Engineer: How does a nanobody grip a site where exposed hydrophobic side chains mingle with polar ones along a helix, beside a loop offering bare backbone? The target is an acyl carrier protein from Kineosporia, possibly just one domain.

Target sequence: MTRDQIFATVVEFATSVGDQVSGQTIALDDTPLSVHGLSSMGLLQLFTQLEDHFGIRISDGDGLRAGSALDVVDLVERKLGARAGETS

Starting nanobody: QVQLVESGGGSVQAGGSLRLSCAASGYTDSIVVPAWFRQAPGKGDERVAVIGRRFGPTNYADSVKGRFTISQDNAKNTVYLQMNSLKPEDTALYYCASLFYSDSGEYEYNWGQGTQVTVSS

A model of the two together, with the target as the first chain:
């Protein structure tokens, strides 16, 4: 799973749970997801969708650290790497 | 580049229905999130509905939940907005939009020209 594939998935789910109305661009950077219309509740919904889709676990501690698209993509990539090491 | 063409707008009495269509052409494989926006007189843009192209999650503005349905036919590169139980407050210019992955590595909206919907009392 490439970072571009992870980013595309994060964008699809984040946009569907967020209230983005401005048409702003979404880059893989440290811009807070709240700028793209994602509330705290929306972020929790995003994490649930990512857990289900990728088969990973995102703890409350993980979630507190992941406020941007870059943070979320890095988190998912790290979880997939750890999971791959477990199951080969 | 993606091109978007809306159709299906018009005038209708309150309580009526309309179905908007948005046909996409060009580099449509880059589309990730089709959407409908609207701009009512004296108001800013409102995102009415979105649908995830690959996985299908939808979201609706609170003002249209239960009345509007977004759907897609990816074989035809077409997105629909079914609008039921229309109210005068739904009067607006409706824009088709698609969130796509640009050459700059960002996700951006591409916009159609808009189609007018007018709902009379």
């Amino acid at each position: 799973m490439t970072r571009d594939q992870i980013f595309a998935t994060v964008v699809e789910f984040a946009t569907s749970v967020g209230d983005q109305v401005s048409g702003q661009t979404i880059a893989l950077d440290d811009t807070p997801l709240s700028v793209h219309g994602l509330s705290s509740m929306g972020l929790l919904q995003l994490f649930t969708q990512l857990e289900d889709h990728f088969g990973i676990r995102i703890s409350d501690g993980d979630g507190l650290r992941a406020g941007s698209a870059l943070d979320v993509v890095d988190l998912v990539e790290r979880k997939l790497g750890a999971r791959a090491g477990e199951t080969s | 580049q993606v091109q978007l063409v809306e159709s299906g707008g018009g005038s209708v009495q309150a309580g009526g229905s309309l179905r908007l269509s948005c046909a996409a052409s060009g580099y449509t494989d880059s589309i990730v999130v089709p959407a409908w926006f609207r701009q009512a007189p004296g108001k800013g843009d409102e995102r009415v509905a979105v649908i995830g192209r690959r996985f299908g999650p939808t979201n609706y503005a609170d003002s249209v939940k239960g009345r509007f349905t977004i759907s897609q036919d990816n074989a035809k590169n077409t997105v629909y907005l079914q609008m039921n139980s229309l109210k005068p407050e739904d009067t607006a210019l409706y824009y088709c939009a698609s969130l796509f992955y640009s050459d700059s590595g960002e996700y951006e909206y591409n916009w159609g020209q808009g189609t007018q919907v007018t709902v009379s009392s």

Analyst: It has to combine nonpolar packing with well-placed hydrogen bonds. All structures and binding effects here are computed, not measured. Numbering runs sequentially along each chain, and each round alters the incumbent, the best binder so far.

Engineer: Is p.Tyr109Thr, in CDR3, likely to gain or lose affinity?

Analyst: Likely to lose a great deal. Tyr109 rests against target Gly23, whereas the variant cannot be placed reliably. Glycine leaves backbone exposed for a ring to cover, and threonine is probably too short for that.

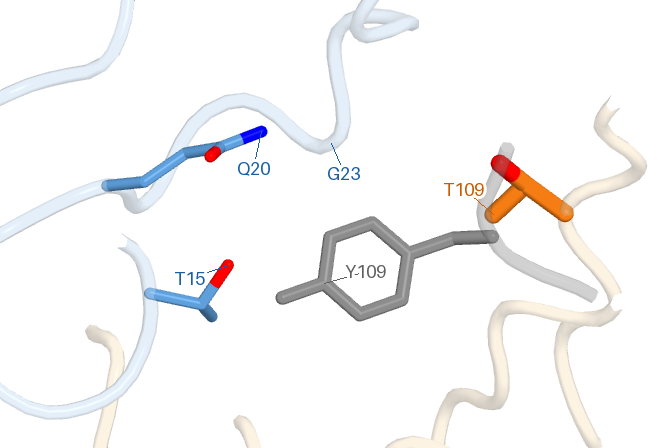
The p.Tyr109Thr variant laid onto the earlier pose, with the old side chain gray, the new one orange, and target Thr15, Gln20 and Gly23 blue. Throughout, dashed lines are the polar contacts of just the one model drawn; a bond that most other predictions lack is treated as absent in the text.

Engineer: How does p.Ser30Ala, in CDR1, affect recognition?

Analyst: Predicted recognition is essentially the same, so the starting design stays. Neither side chain touches the target consistently, which suggests the hydroxyl contributes little.

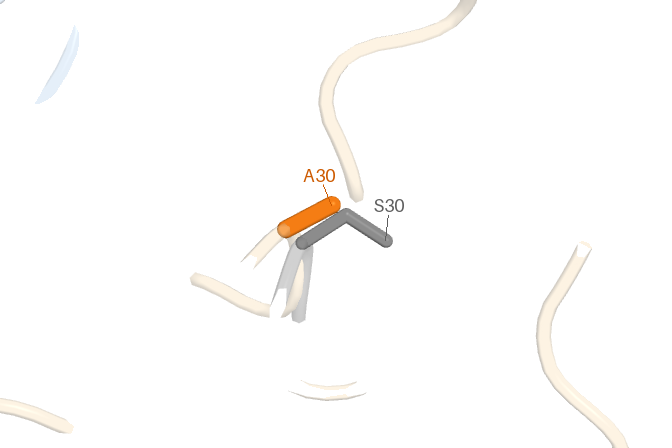
The site of p.Ser30Ala, with no target residue close enough to draw.

Engineer: How does p.Val33Ala in CDR1, with p.Glu106Thr and p.Tyr109Trp in CDR3, compare with the incumbent?

Analyst: It outperforms it in predicted affinity, and all three carry forward. Trp109 keeps target Gly23 and also reaches Thr15 and Gln24. Ala33 retains target Thr15 but loses Glu12, while Thr106 meets target Thr25 and Ala27 as glutamate did. Target Glu12 also loses binder Val32 and gains a hydrogen bond from binder Arg53's backbone. The larger ring plausibly covers the loop better, but no replacement can be credited alone.

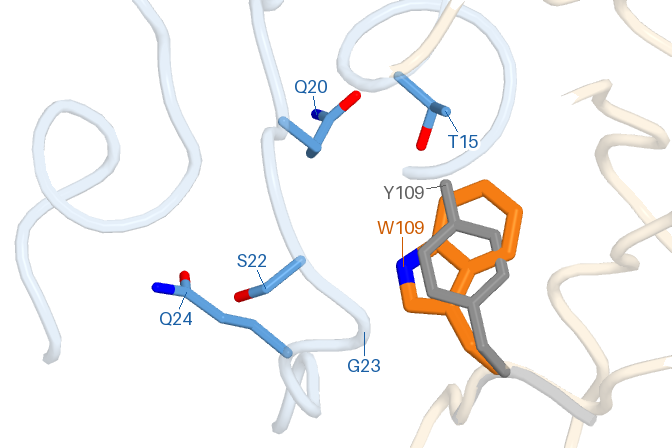
The p.Tyr109Trp replacement beside target Thr15, Gly23 and Gln24.

Engineer: Classify p.Pro57Leu, in CDR2: affinity-enhancing, affinity-reducing or neutral?

Analyst: Affinity-enhancing in the prediction, so it joins the incumbent. Proline contacts target Phe13 and Ser16; leucine contacts Ser16 and Gln49. Binder Asn59 adds a hydrogen bond to target Gly18's backbone. Longer reach or a freer backbone may help the loop settle.

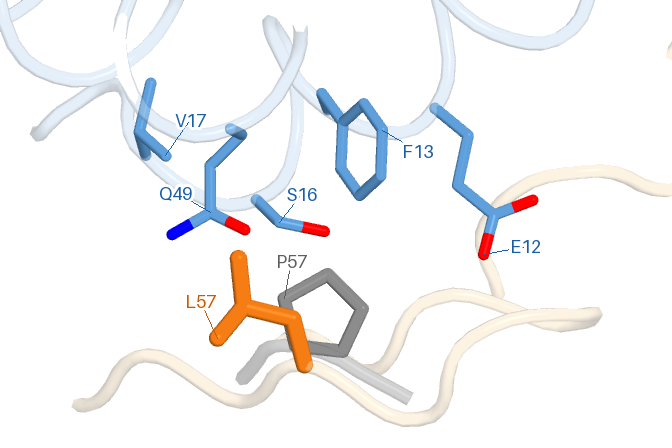
The p.Pro57Leu replacement near target Phe13, Ser16 and Gln49.

Engineer: Take p.Val32Lys, p.Phe55Tyr and p.Glu108Asn, one in each CDR. Does binding drop?

Analyst: Yes, predicted binding drops sharply, with no dependable arrangement of the complex. In the incumbent, Val32 grazes target Ala8, Val11 and Glu12, Phe55 nestles among target Thr9, Glu12, Phe13 and His53, and Glu108 meets target Thr25. Burying a new charge or hydroxyl could be costly, but the causes cannot be separated.

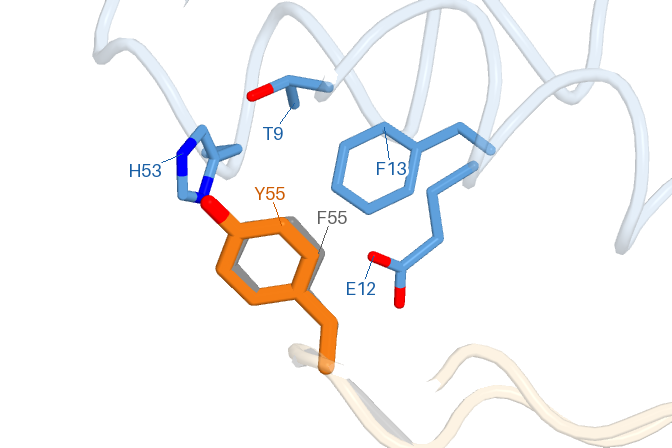
The p.Phe55Tyr replacement among target Thr9, Glu12, Phe13 and His53.

Engineer: Does p.Phe55Ala alone enhance affinity?

Analyst: No, expected affinity is diminished. Alanine keeps the backbone hydrogen bond to target Glu12 but packs against only Phe13. Binder Leu57 picks up that same phenylalanine, apparently without making up for the missing ring.

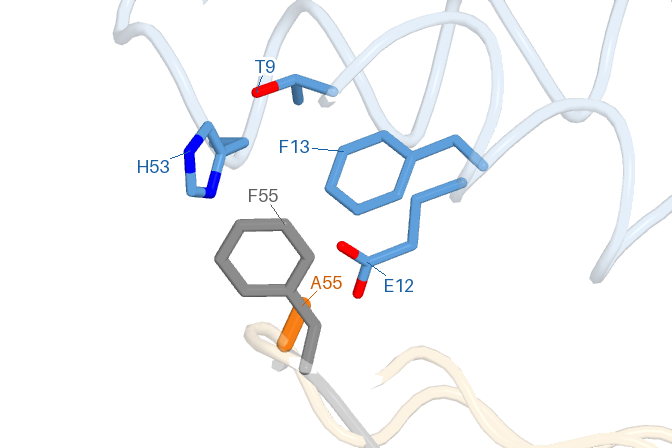
The p.Phe55Ala replacement with target Thr9, Glu12, Phe13 and His53.

Engineer: Would p.Phe55Asn gain or lose affinity?

Analyst: It is predicted to lose. Asparagine holds target Glu12 and Phe13 but gives up Thr9 and His53. Elsewhere, hydrogen bonds to target Ser16 and Val17 appear, while binder Arg47 loses its bond to target Thr15. A small amide seems a poor substitute for a broad nonpolar face.

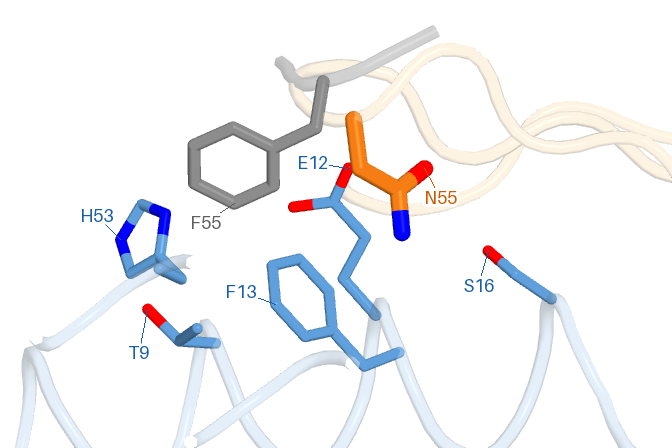
The p.Phe55Asn replacement near target Thr9, Glu12, Phe13 and His53.

Engineer: What does p.Asn59Gly, in CDR2, do to recognition?

Analyst: Modelled recognition looks about the same, and Asn59 stays. Its hydrogen bonds to the target backbone at Ser16 and Gly18 vanish. Glycine only brushes target Ser16, which binder Val50 now contacts. Those bonds may be worth little more than bonds to water.

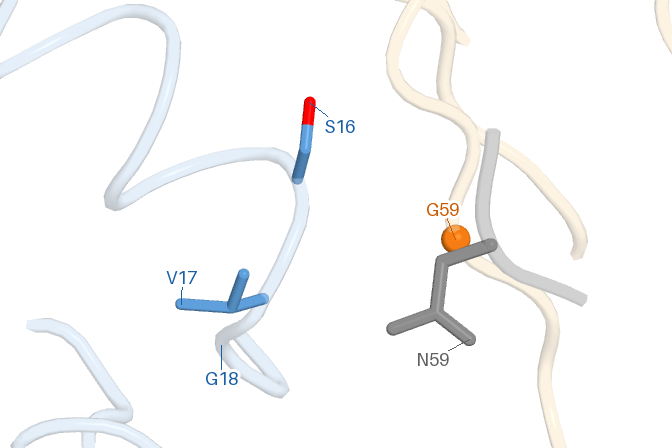
The p.Asn59Gly replacement beside target Ser16, Val17 and Gly18.

Engineer: How does p.Val32Arg, with p.Leu99Phe and p.Tyr107Arg in CDR3, measure against the incumbent?

Analyst: It falls far short in the prediction, and its placement is uncertain. Val32 is peripheral, but Leu99 covers target Val11 and Thr15, while Tyr107 lies on target Phe7, Ala8 and Val11 and pairs backbones with Ile26. Added charge and bulk may suit this largely nonpolar patch badly, though the blame cannot be divided.

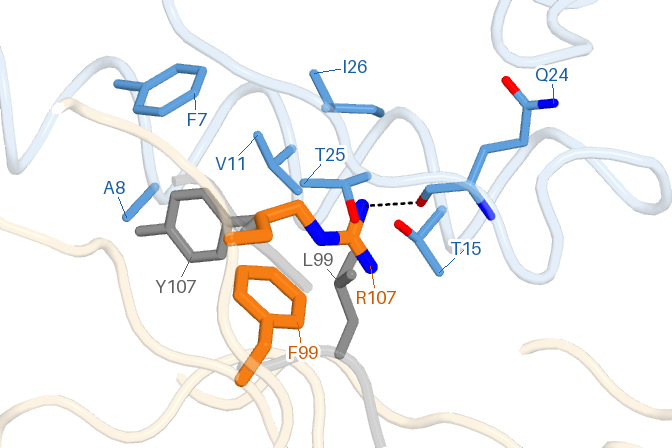
The p.Tyr107Arg and p.Leu99Phe replacements with target Phe7, Ala8, Val11, Thr15 and Ile26.

Engineer: How would you classify p.Val50Gln, in CDR2?

Analyst: Affinity-reducing, as computed. Valine skims target Thr15 and Ser16; glutamine hydrogen-bonds to that threonine's side chain and backbone. However, binder Leu99 and Trp109 both lose target Thr15, and binder Leu57 loses target Gln49. The new bonds seem to cost more valuable packing.

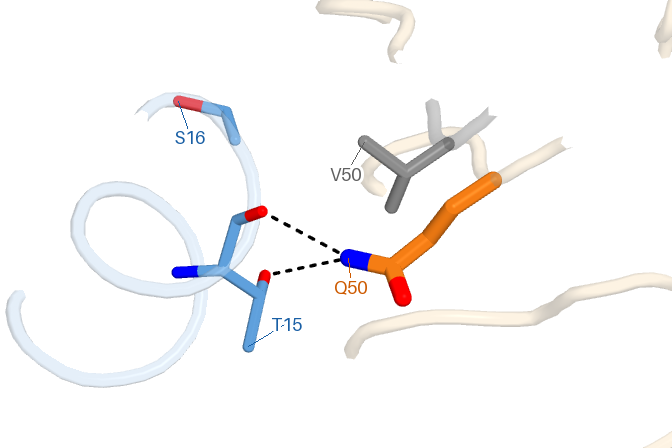
The p.Val50Gln replacement beside target Thr15 and Ser16.

Engineer: Does binding drop with p.Leu99Ser?

Analyst: Yes, it is predicted to drop. Serine scarcely reaches target Val11 and loses Thr15, probably leaving a gap that leucine fills. Binder Trp109 gains loop contacts, but binder Asn59 loses its bond to target Gly18.

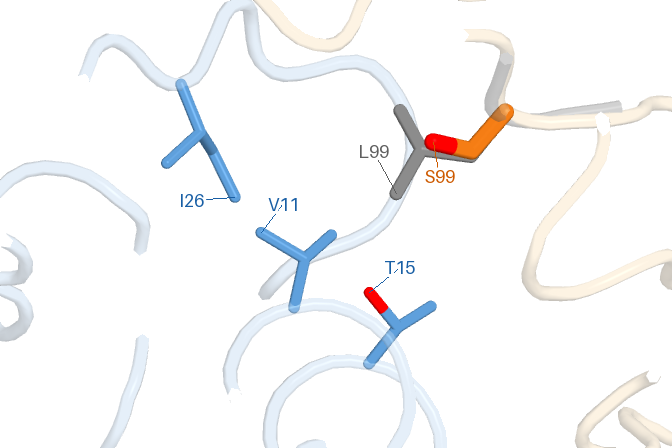
The p.Leu99Ser replacement near target Val11, Thr15 and Ile26.

Engineer: Do p.Val32Phe, p.Phe55Trp and p.Tyr107Arg together enhance affinity?

Analyst: No, predicted affinity is greatly diminished, and no trustworthy pose emerges. Larger rings at binder positions 32 and 55 could crowd the helix around target Glu12, while arginine removes the aromatic cover from target Phe7, Ala8 and Val11. Any of these might be responsible.

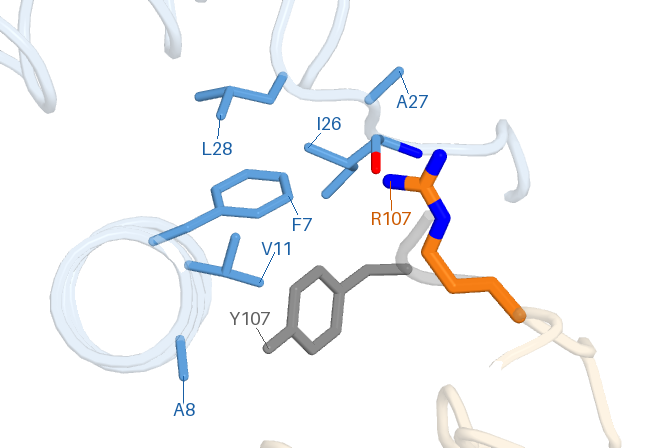
The p.Tyr107Arg replacement laid onto the earlier pose, near target Phe7, Ala8, Val11 and Ile26.

Engineer: Assess p.Thr106Glu, p.Glu108Pro and p.Trp109Tyr, all in CDR3: gain or loss?

Analyst: A large loss is expected, with no convincing binding geometry. In the incumbent these positions follow the target loop, with Trp109 now modelled against target Thr15, Val21 and Gly23 and hydrogen-bonded to Ser22's backbone. Two replacements restore starting residues, so proline's backbone constraint is a suspect, but an unproven one.

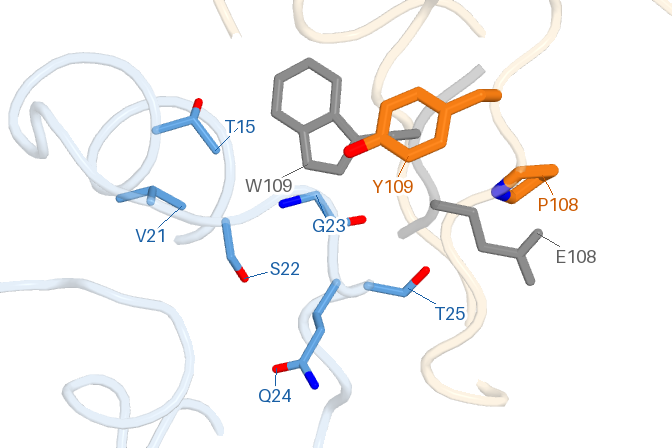
The p.Trp109Tyr and p.Glu108Pro replacements with target Thr15, Val21, Ser22, Gly23 and Thr25.

Engineer: How does recognition respond to p.Phe55Lys?

Analyst: It suffers badly in the prediction. The backbone bond to target Glu12 survives, but of the ring's packing partners only target Phe13 remains. New hydrogen bonds from binder Gly52 and Asn59 do not rescue it. As with alanine and asparagine, lost ring packing is a likely cause, perhaps worsened by partly burying a charge.

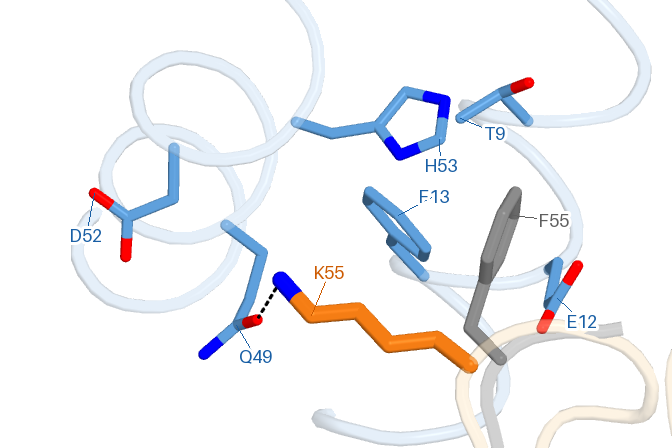
The p.Phe55Lys replacement among target Thr9, Glu12, Phe13 and His53.

Engineer: How does p.Gly56Met, in CDR2, compare with the incumbent?

Analyst: It matches it closely in predicted affinity and is not kept. Either residue only grazes target Glu12. Although binder Leu57 gains target Phe13, methionine itself seems to find nothing to hold.

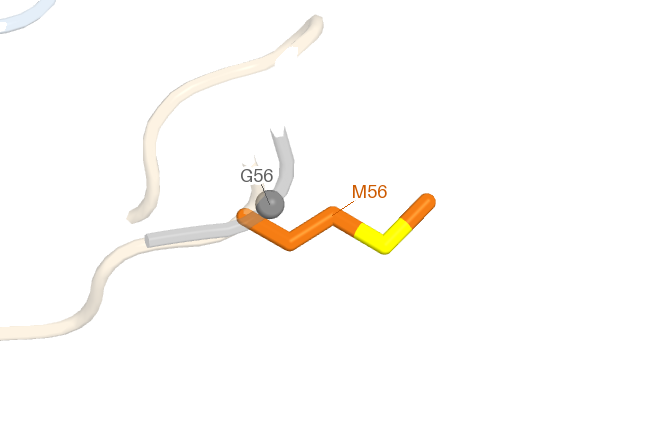
The site of p.Gly56Met, with no target residue close enough to draw.

Engineer: Classify p.Gly52Gln, also in CDR2.

Analyst: Strongly affinity-reducing, as modelled. Glycine lightly touches target Glu12 and Ser16. Glutamine presses against both and Phe13, and hydrogen-bonds to target Ser16 and Gln49. Yet binder Phe55 loses its backbone bond to target Glu12, and binder Leu57 loses target Ser16 and Gln49. The new side chain appears to displace its neighbours.

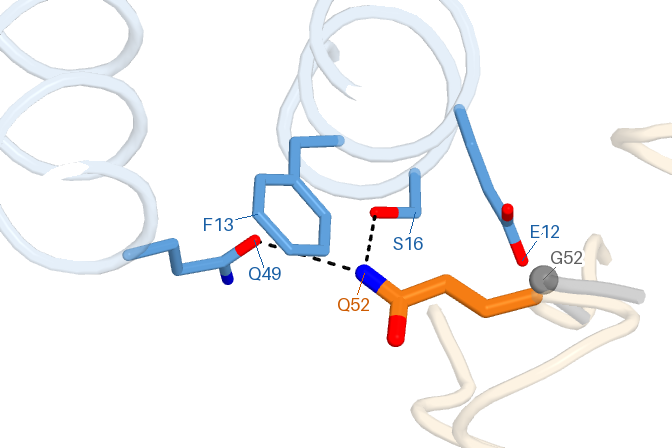
The p.Gly52Gln replacement beside target Glu12, Phe13, Ser16 and Gln49.

Engineer: Judge p.Gly52Asn with p.Tyr101Asn and p.Tyr107Leu in CDR3. Does binding drop?

Analyst: Yes, steeply in the prediction, leaving the pose unresolved. Asparagine may crowd binder position 52, and leucine lacks Tyr107's flat face for target Phe7, Ala8 and Val11. Binder Tyr101 only skims target Asp4, but its share is unknown too.

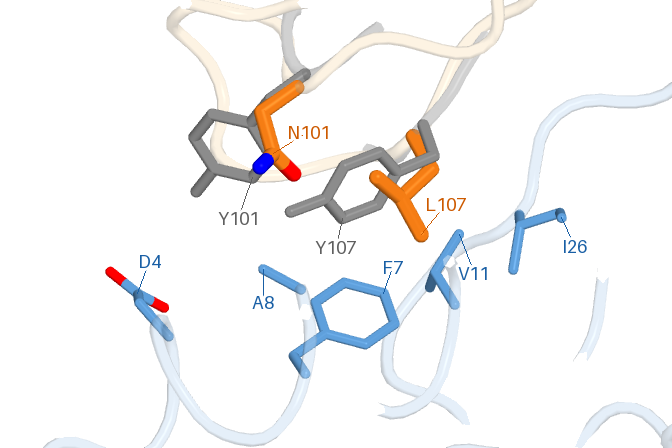
The p.Tyr107Leu and p.Tyr101Asn replacements laid onto the earlier pose, near target Asp4, Phe7, Ala8 and Val11.

Engineer: Does p.Pro34Thr, in CDR1, enhance affinity?

Analyst: Yes, predicted affinity is enhanced, and the replacement is kept. Neither residue makes steady contact with the target, so the contacts do not explain it. Binder Leu57 gains target Phe13, but that also happens in rounds without improvement. Removing proline might let CDR1 settle differently.

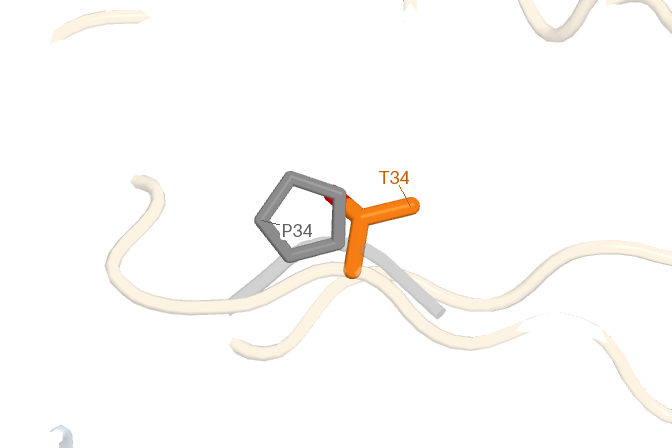
The site of p.Pro34Thr, with no target residue close enough to draw.

Engineer: Which design is best overall?

Analyst: The one carrying p.Val33Ala, p.Pro34Thr, p.Pro57Leu, p.Glu106Thr and p.Tyr109Trp. It is predicted to bind far better than the start, with moderate confidence in its interface.

Final sequence: QVQLVESGGGSVQAGGSLRLSCAASGYTDSIVATAWFRQAPGKGDERVAVIGRRFGLTNYADSVKGRFTISQDNAKNTVYLQMNSLKPEDTALYYCASLFYSDSGTYEWNWGQGTQVTVSS

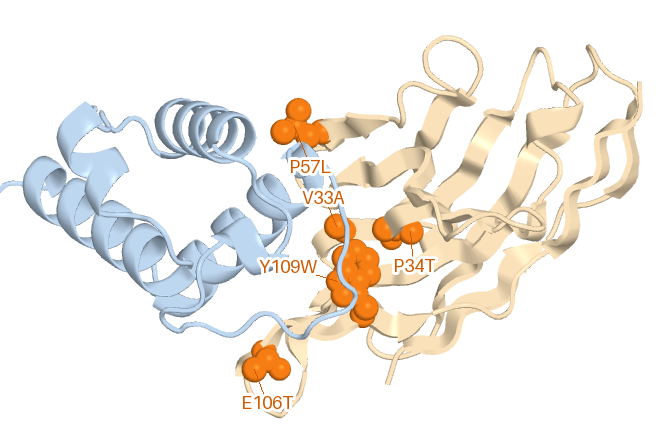
The whole final complex, with the target pale blue, the binder pale orange and side chains that differ from the start as orange spheres.

Engineer: What does this target want from a binder?

Analyst: The predictions favor three aromatic anchors: Phe55 against target Thr9, Glu12, Phe13 and His53; Tyr107 over target Phe7, Ala8 and Val11; and Trp109 across target Thr15, Val21 and Gly23. Support is firmest for Phe55, since Tyr107 is replaced, and Trp109 introduced, only alongside other changes.

They also favor leucine at binder positions 57 and 99 for packing along the helix, and threonine over proline at 34. Hydrogen bonds in the final model involve backbone: binder residues 53 to 55 offer theirs to target Glu12, binder Arg47 reaches that of target Thr15 and Gly18, and binder Tyr107 pairs with target Ile26.

They argue against small or polar substitutes at binder positions 55, 99 and 109, and for keeping Val50 and Gly52 compact. Glutamine at either adds hydrogen bonds, yet neighbouring packing is lost and predicted binding weakens.